# Nanobody swaps against a bacterial HTH araC/xylS-type domain-containing protein

Target, a bacterial HTH araC/xylS-type domain-containing protein (possibly one domain of it): MTGTPDARLRELALLRRVRDRIDREYAQPLDVEALARGVHLSAGHLSRQFRAAYGESPYSYLMTRRIERAMTLLRRGDLSVTDVCFAVGCSSLGTFSTRFSELVGMSPSEYKRLAADDGAGIPSCVAKQVMRPIRQSSRSSDTAPPSSSQGAGQDVRNREAVAGPRS

Starting nanobody, numbered sequentially along the chain: QLQLVESGGGLVQAGGSLRLSCTASGRAFSMGWFRQGPGKEREFVARIFWDVGITYYADSVKGRFTISRDNAKNTLYLQMNSLKSEDTAVYYCAAKGFPANPGGSVYISWGKGTRVTVSS

The predicted pose of the binder on its target:
């Protein structure tokens, strides 16, 4: 049984306001507690309802916006990884790099380098890493990386991709 | 997690065109297409990062295929032009979703596939 239609519509409107504020202000120091107060919800209630409506918590949504903006900035090539990290509102290069690698499939430094080399695109082997098929077999297709016998050379950097202990 | 349903596959003559669709049950960070030809392993075709609009293509399809999406319908498209017999495959929609919790793992969802056959 859902609540009254009017109460649900009001709550969805409040959640939209939070989303819109994150979309505008992701590069600023945002506080989930302050976002919740601005719509008269507890932080826990906001997080649960926001995830139900948008598929991720307000914090995760904020970080995703930052990573998407970081991709755009890194492709321009005129800012360092550190500068981009702070320009998108992140305060921890380590957390930024870990989340970037998890979502994009390579480190921010590697992304910047490859984007500069290709201008507009990522090599197809990198795209495979992000959208990996279930299992490789012998007789690689035409899209196999040329001459590079890539082992798992970059998996060492991503040891922190596993979820935290409680969650 | 995300449910993905492909459509639009079929039989087409070489040089022809076909458009595939994939409807998702919710938002994704990125979506894309993979394909598996007879006796071959699954290979990357194209990917789009949802909100920023950045796209990537396998070299074998660059210039012939165009990936796009309709935000309102949560639907991904693959426009395939100048089709060749080597494009014959089952085409799979894939999506990289969002973590459910802070620090949670990113997951990948796959559709069941749609068959494309290019006749000479």
């Amino acid at each position: 049984m859902t609540g009254t239609p009017d109460a649900r519509l009001r709550e969805l409107a409040l959640l939209r306001r939070v989303r819109d504020r994150i979309d505008r202000e992701y590069a600023q120091p945002l506080d989930v507690e302050a976002l919740a107060r601005g719509v008269h919800l507890s932080a826990g209630h906001l997080s649960r309802q926001f995830r139900a409506a948008y598929g991720e918590s307000p914090y995760s949504y904020l970080m995703t916006r930052r990573i998407e903006r970081a991709m755009t900035l890194l492709r321009r090539g005129d800012l360092s990884v550190t500068d981009v990290c702070f320009a998108v509102g992140c305060s921890s290069l380590g957390t930024f790099s870990t989340r970037f690698s998890e979502l994009v499939g390579m480190s921010p430094s590697e992304y910047k380098r490859l984007a500069a080399d290709d201008g507009a695109g990522i090599p197809s082997c990198v795209a495979k890493q992000v959208m990996r098929p279930i299992r490789q077999s012998s007789r690689s297709s035409d899209t196999a990386p040329p001459s590079s016998s890539q082992g798992a050379g970059q998996d060492v950097r991503n040891r922190e991709a596993v979820a935290g202990p409680r969650s | 997690q995300l449910q993905l349903v492909e459509s639009g596959g079929g039989l087409v003559q070489a040089g022809g065109s076909l458009r595939l669709s994939c409807t998702a049950s919710g938002r994704a960070f990125s979506m894309g297409w993979f394909r598996q030809g007879p006796g071959k392993e699954r290979e990357f075709v194209a990917r789009i990062f949802w909100d920023v609009g950045i796209t990537y293509y396998a070299d074998s399809v660059k210039g012939r295929f165009t990936i796009s999406r309709d935000n309102a319908k949560n639907t991904l498209y693959l426009q395939m032009n100048s089709l060749k017999s080597e494009d014959t495959a089952v085409y799979y929609c894939a999506a990289k979703g969002f973590p459910a919790n802070p620090g949670g793992s990113v997951y990948i969802s796959w559709g069941k596939g749609t068959r494309v056959t290019v006749s000479s």

Every effect described here rests on a computed assessment of a predicted interface, so neither structures nor outcomes are measured.

Trial 1. F29→E/G104→W replaces an aromatic ring in the binder's CDR1 with an acid and adds a bulky ring to CDR3. The starting design has no reliable placement on the target, so the contacts of its residues are unknown. The pair is annotated as reducing predicted affinity, and the starting design remains the baseline. The variant cannot be placed reliably either, which leaves no contacts to explain the loss.

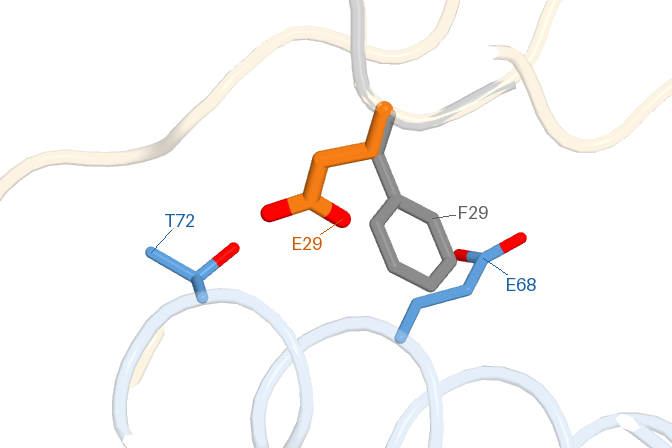
F29→E near target E68 and T72, with the old binder laid onto the new pose; in close-ups the old side chain is gray, the new one orange and target residues blue. Dashes in these pictures mark polar contacts in a single prediction; only those that persist from model to model count as bonds in the text.

Trial 2. F29→H/F98→D exchanges two binder phenylalanines, in CDR1 and CDR3, for a polar ring and an acid. The predicted outcome for engagement of the target is a loss, and neither swap is kept. The pose stays uncertain. Giving up hydrophobic surface in two loops may be the cost, but their shares cannot be separated.

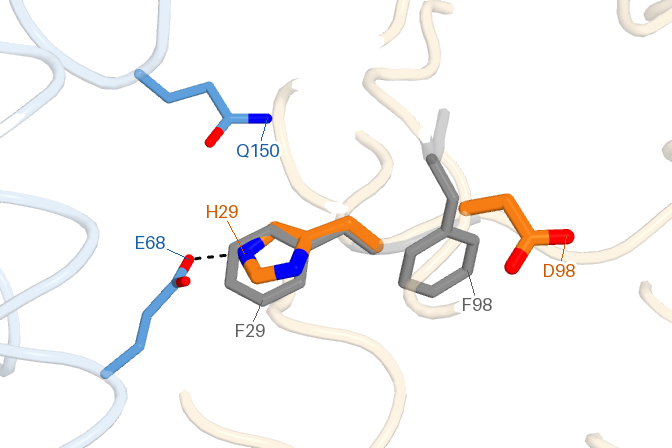
F29→H/F98→D with target E68 and Q150, the old binder laid onto the new pose.

Trial 3. G32→A adds a methyl group to the binder strand that follows CDR1. Carrying it, the binder is predicted to be about as strong as the baseline, so glycine stays. The alanine makes no consistent contact with the target, which may be why the addition matters so little.

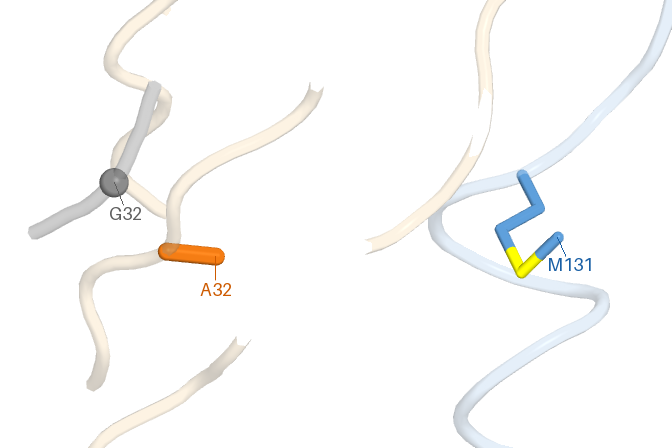
G32→A with target M131.

Trial 4. F49→I/K96→R trades a ring in the binder's CDR2 for a branched aliphatic side chain, and one positive residue for another early in CDR3. The pair is flagged for a possible loss of predicted affinity and is dropped. Both swaps preserve broad chemical character while changing shape, but without a dependable pose there is no telling which matters.

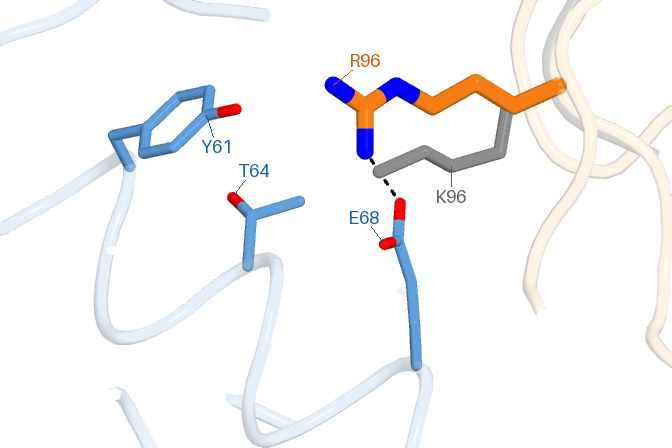
K96→R with target Y61, T64 and E68, the old binder overlaid on the new pose.

Trial 5. G104→L/V106→R enlarges two nearby residues in the binder's CDR3 and adds a positive charge. With these swaps, the binder is expected to attach less firmly than the baseline, which stands. No clear binding mode emerges. Reduced loop flexibility or a poorly accommodated charge could be responsible, though no contacts confirm either.

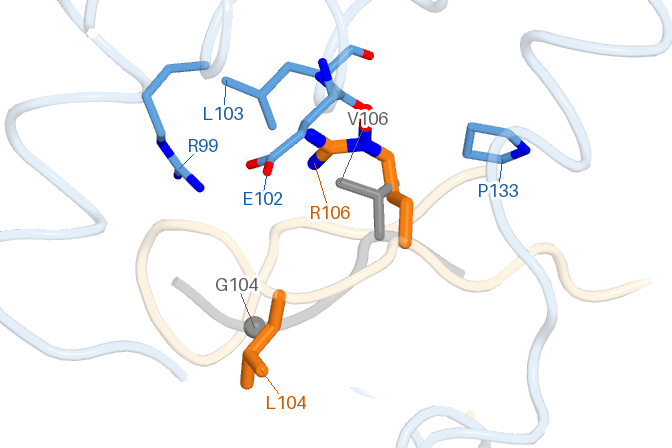
G104→L/V106→R with target R99, E102, L103 and P133, the old binder laid onto the new pose.

Trial 6. Y56→K/F98→N removes two binder rings, placing lysine at the end of CDR2 and a small amide in CDR3. The computed annotation is affinity-reducing, and the baseline is unchanged. This variant also lacks a settled position on the target, so the loss has no structural explanation.

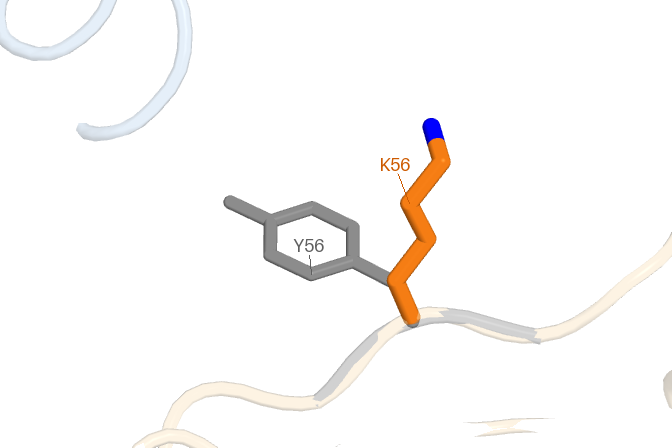
Y56→K, the old binder laid onto the new pose, with no target residue close enough to draw.

Trial 7. F29→P/A95→V puts proline in the binder's CDR1 and a branched side chain at the base of CDR3. The modelled result is poorer engagement than the baseline, and both are discarded. Proline restricts the backbone and valine needs more room than alanine, so either might distort a loop, but the pose is too uncertain to tell.

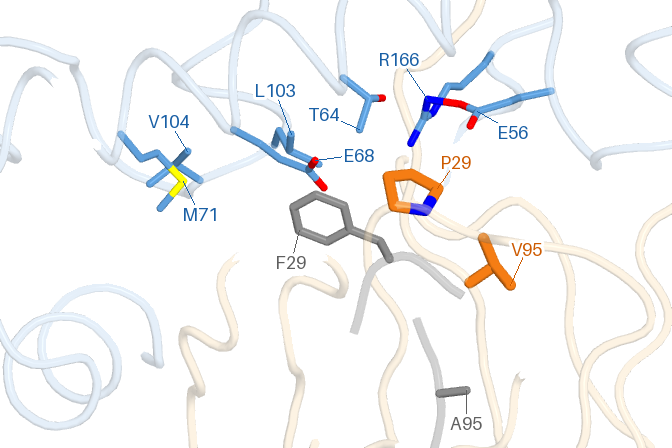
F29→P/A95→V with target residues including T64, E68, M71, L103 and V104.

Trial 8. F29→I/V52→Y takes a ring out of the binder's CDR1, keeping the position hydrophobic, and adds one to CDR2. Carrying both, the design is probably a weaker binder than the baseline, according to the prediction, and is set aside. There are again no trustworthy contacts to account for the result.

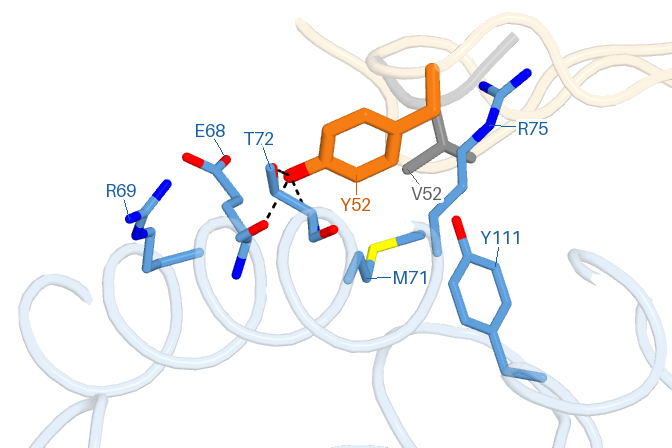
V52→Y with target E68, R69, M71, T72, R75 and Y111, the old binder overlaid on the new pose.

Trial 9. F49→V/F98→H shrinks a hydrophobic residue in the binder's CDR2 and makes a CDR3 ring more polar. The prediction flags a possible affinity loss, so the starting design is still the baseline. Both swaps leave less nonpolar surface to bury, a plausible cost that the unresolved pose cannot confirm.

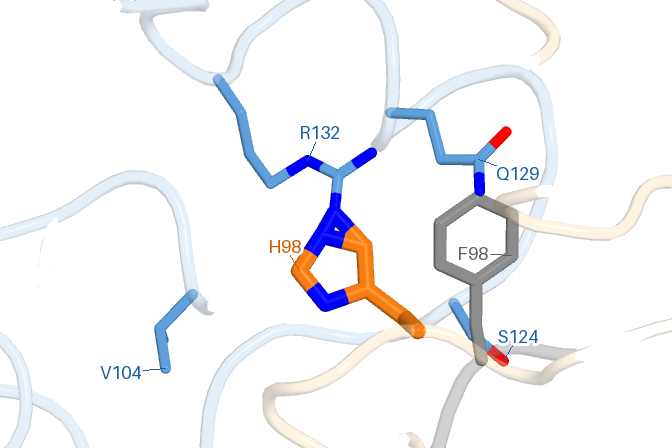
F98→H with target V104, S124, Q129 and R132, the old binder laid onto the new pose.

Trial 10. D51→A/F98→T removes a negative charge from the binder's CDR2 and puts a small hydroxyl-bearing residue in CDR3. Neither old residue has known contacts. Carrying the pair, the binder is expected to attach more firmly, and this design becomes the baseline. Binder A51 rests against target E68, while binder T98 hydrogen-bonds to target E56 and lies against target T64. An aspartate beside that E68 would face a like charge, so relief of repulsion is a reasonable inference, although neither swap is tested alone.

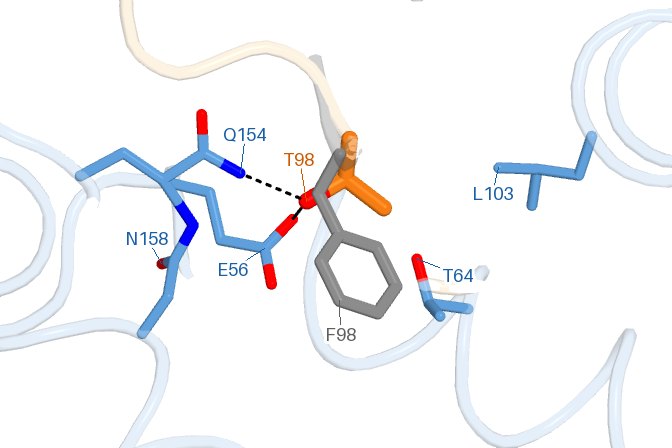
F98→T with target E56, T64, L103, Q154 and N158, the old binder laid onto the new pose.

Trial 11. Y56→F/T98→F removes a hydroxyl at the end of CDR2 and restores the original CDR3 ring. In the baseline, binder Y56 hydrogen-bonds to target Y111 and contacts G121 and I122, while binder T98 engages target E56 and T64. The pair is annotated as enhancing predicted affinity, and both swaps are carried forward. Binder F56 now sits against target Y111 and I122, and binder F98 against target E56 and T64. As the pose shifts, binder R27 gains a salt bridge to target E56 and a hydrogen bond to the backbone of target Y54. Binder K96 bonds to the backbone of target L103, while binder I108 leaves target R132 and P133. Nonpolar packing and the new bonds may outweigh what is lost, but the credit belongs to the pair.

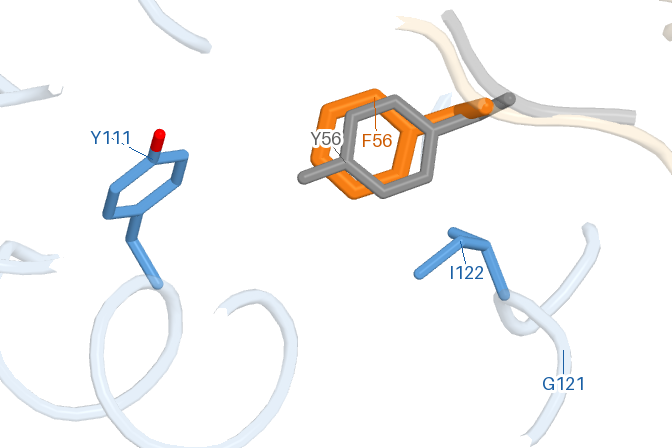
Y56→F with target Y111, G121 and I122.

Trial 12. F56→Y/Y107→I returns the hydroxyl to binder position 56 and removes a ring late in CDR3. Beforehand, binder F56 contacts target Y111 and I122, and binder Y107 only grazes target S140. The predicted outcome for engagement is a loss, and the baseline holds. Binder Y56 meets target G121 and I122 without recovering its hydrogen bond, and binder I107 has no stable partner. The shifted pose brings binder F29 onto target I67 and bonds the backbone of binder A100 to target S57. However, binder R27 and K96 lose their bonds to the target backbone, and binder F98 leaves target E56. Those losses may explain the decline, and either swap could cause them.

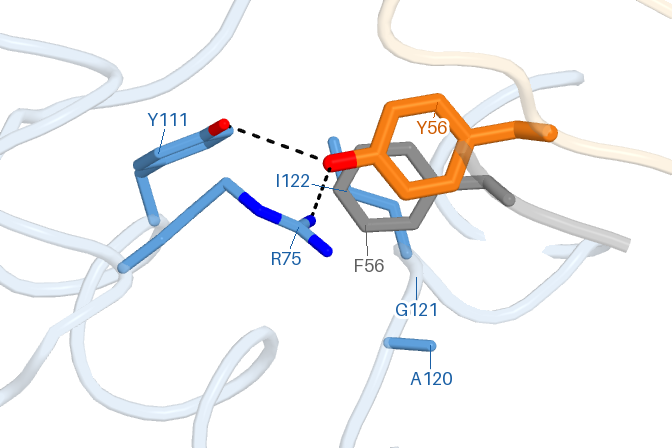
F56→Y with target R75, Y111, A120, G121 and I122.

Trial 13. F49→L/A51→K alters two residues in the binder's CDR2: F49, which lies against target M71 and V104, and A51, which touches target E68. With both swaps, the design is predicted to be a far weaker binder than the baseline and is dropped. It no longer has a reliable pose. Leucine may cover the hydrophobic patch less well than a flat ring, or lysine may be too long for its site despite a charge that complements target E68.

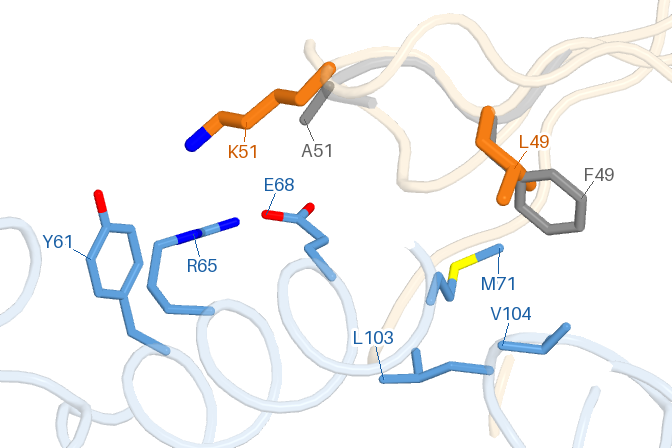
F49→L/A51→K with target Y61, R65, E68, M71, L103 and V104, the variant laid onto the earlier design's pose.

Trial 14. P99→G replaces a rigid residue in the binder's CDR3 with a flexible one. The proline only brushes target G55, E56, S60 and L103. The swap is flagged for a possible gain in predicted affinity and joins the baseline. Glycine makes just glancing contact with target G55 and E56, but the pose moves. Binder F98 leaves target T64 for S60 and L103, and binder F29 reaches target I67, while binder R27 loses its bonds to target Y54 and E56. The benefit is probably indirect, with a freer backbone letting the two rings settle against the target's helices.

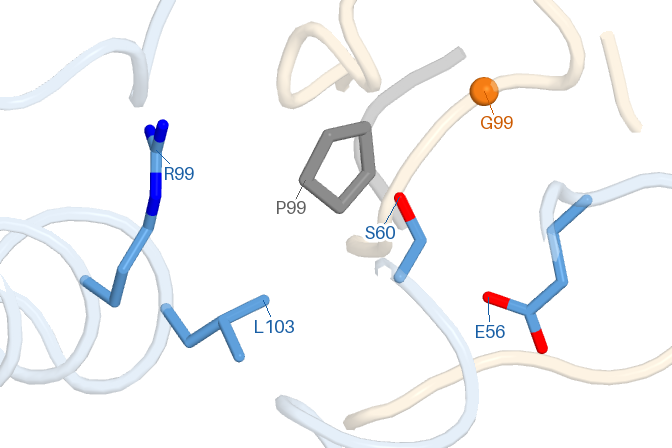
P99→G with target E56, S60, R99 and L103.

Trial 15. F29→A cuts the binder's CDR1 phenylalanine back to a methyl group. In the baseline, its ring nestles among target T64, I67, E68, M71, L103 and V104. Carrying alanine, the binder is expected to attach far less firmly, so phenylalanine stays. Binder A29 scarcely reaches target L103. The pose also shifts, separating binder A51 from target E68 and breaking the backbone hydrogen bond between binder A100 and target G55. This single swap suggests that the ring anchors the interface by filling a largely hydrophobic site. The earlier losses with glutamate, histidine, proline and isoleucine here are consistent with that, although each came with a second swap.

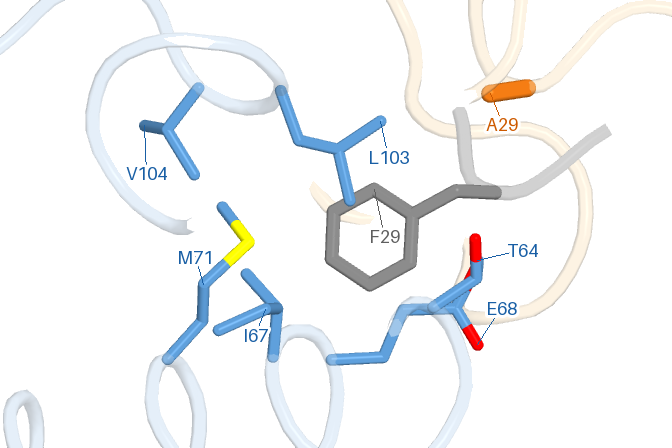
F29→A with target T64, I67, E68, M71, L103 and V104.

Trial 16. F56→W enlarges the ring at the end of the binder's CDR2, where phenylalanine now contacts only target I122. The computed annotation is affinity-enhancing, and the variant becomes the baseline. Tryptophan spans target V104, M106, Y111, I122 and A127, and a shift in pose brings binder F98 against target M63. The larger indole probably fills a hydrophobic surface that a single ring covers only in part.

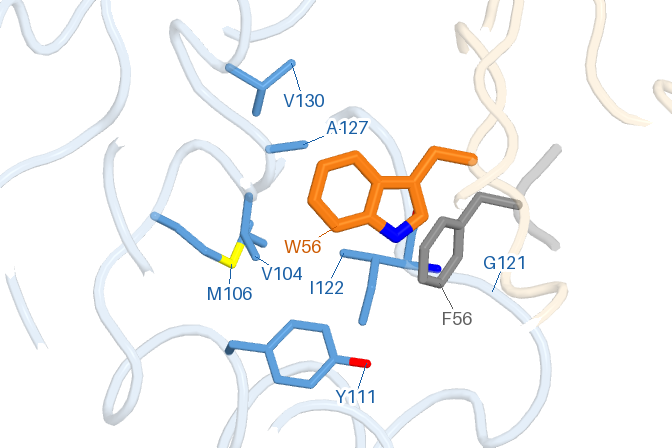
F56→W with target V104, M106, Y111, G121, I122, A127 and V130.

Trial 17. V106→S puts a small polar residue in the binder's CDR3, where valine leans on target E102. The modelled outcome for engagement is a loss, and valine is retained. Serine hydrogen-bonds to the backbone of target E102, but the pose changes. Binder W56 parts from target V104, binder I108 from target R132, and binder A100 loses its backbone bond to target G55. One new hydrogen bond apparently does not repay these losses, and valine's compact nonpolar shape may help position the loop.

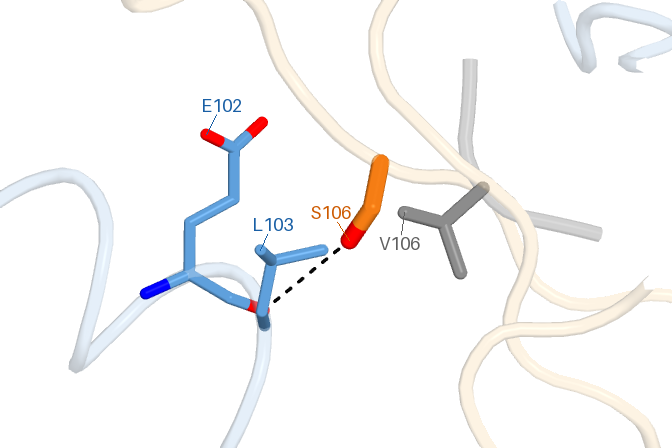
V106→S with target E102 and L103.

The best design is that of trial 16, which differs from the start by D51→A/Y56→W/P99→G, with binder position 98 back at phenylalanine. It is predicted to bind far better than the starting nanobody, through a confidently modelled interface.

Final sequence: QLQLVESGGGLVQAGGSLRLSCTASGRAFSMGWFRQGPGKEREFVARIFWAVGITWYADSVKGRFTISRDNAKNTLYLQMNSLKSEDTAVYYCAAKGFGANPGGSVYISWGKGTRVTVSS

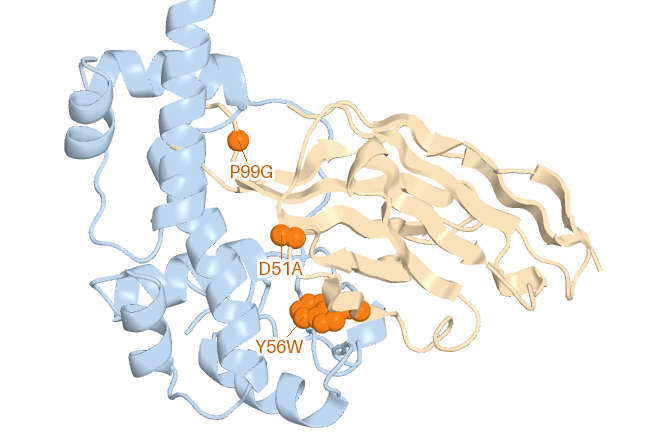
The whole final complex, with the target pale blue, the binder pale orange and side chains that differ from the start as orange spheres.

Against this target, the predictions favor aromatic side chains on a mostly hydrophobic surface. The clearest evidence is for phenylalanine at binder position 29, lodged among the target's helical I67, M71, L103 and V104, and tryptophan at binder position 56, reaching from target V104 and Y111 to the loop residues M106, I122 and A127. Binder F49, on target M71 and V104, and binder F98, on target S60, M63, R99 and L103, extend this packing, though neither is tested alone.

Around these rings, the predictions favor flexible glycine at binder position 99, nonpolar valine at 106 and, less certainly, a small uncharged residue at 51, opposite target E68. The modelled hydrogen bonds go mostly to the target's backbone: binder R47 to target L103 and V104, binder K96 to target E102 and V130, and binder A100 to target G55.

The predictions argue most strongly against shrinking binder F29 and against combining leucine at binder position 49 with lysine at 51. They also disfavor trading the packing of binder V106 for a single polar contact.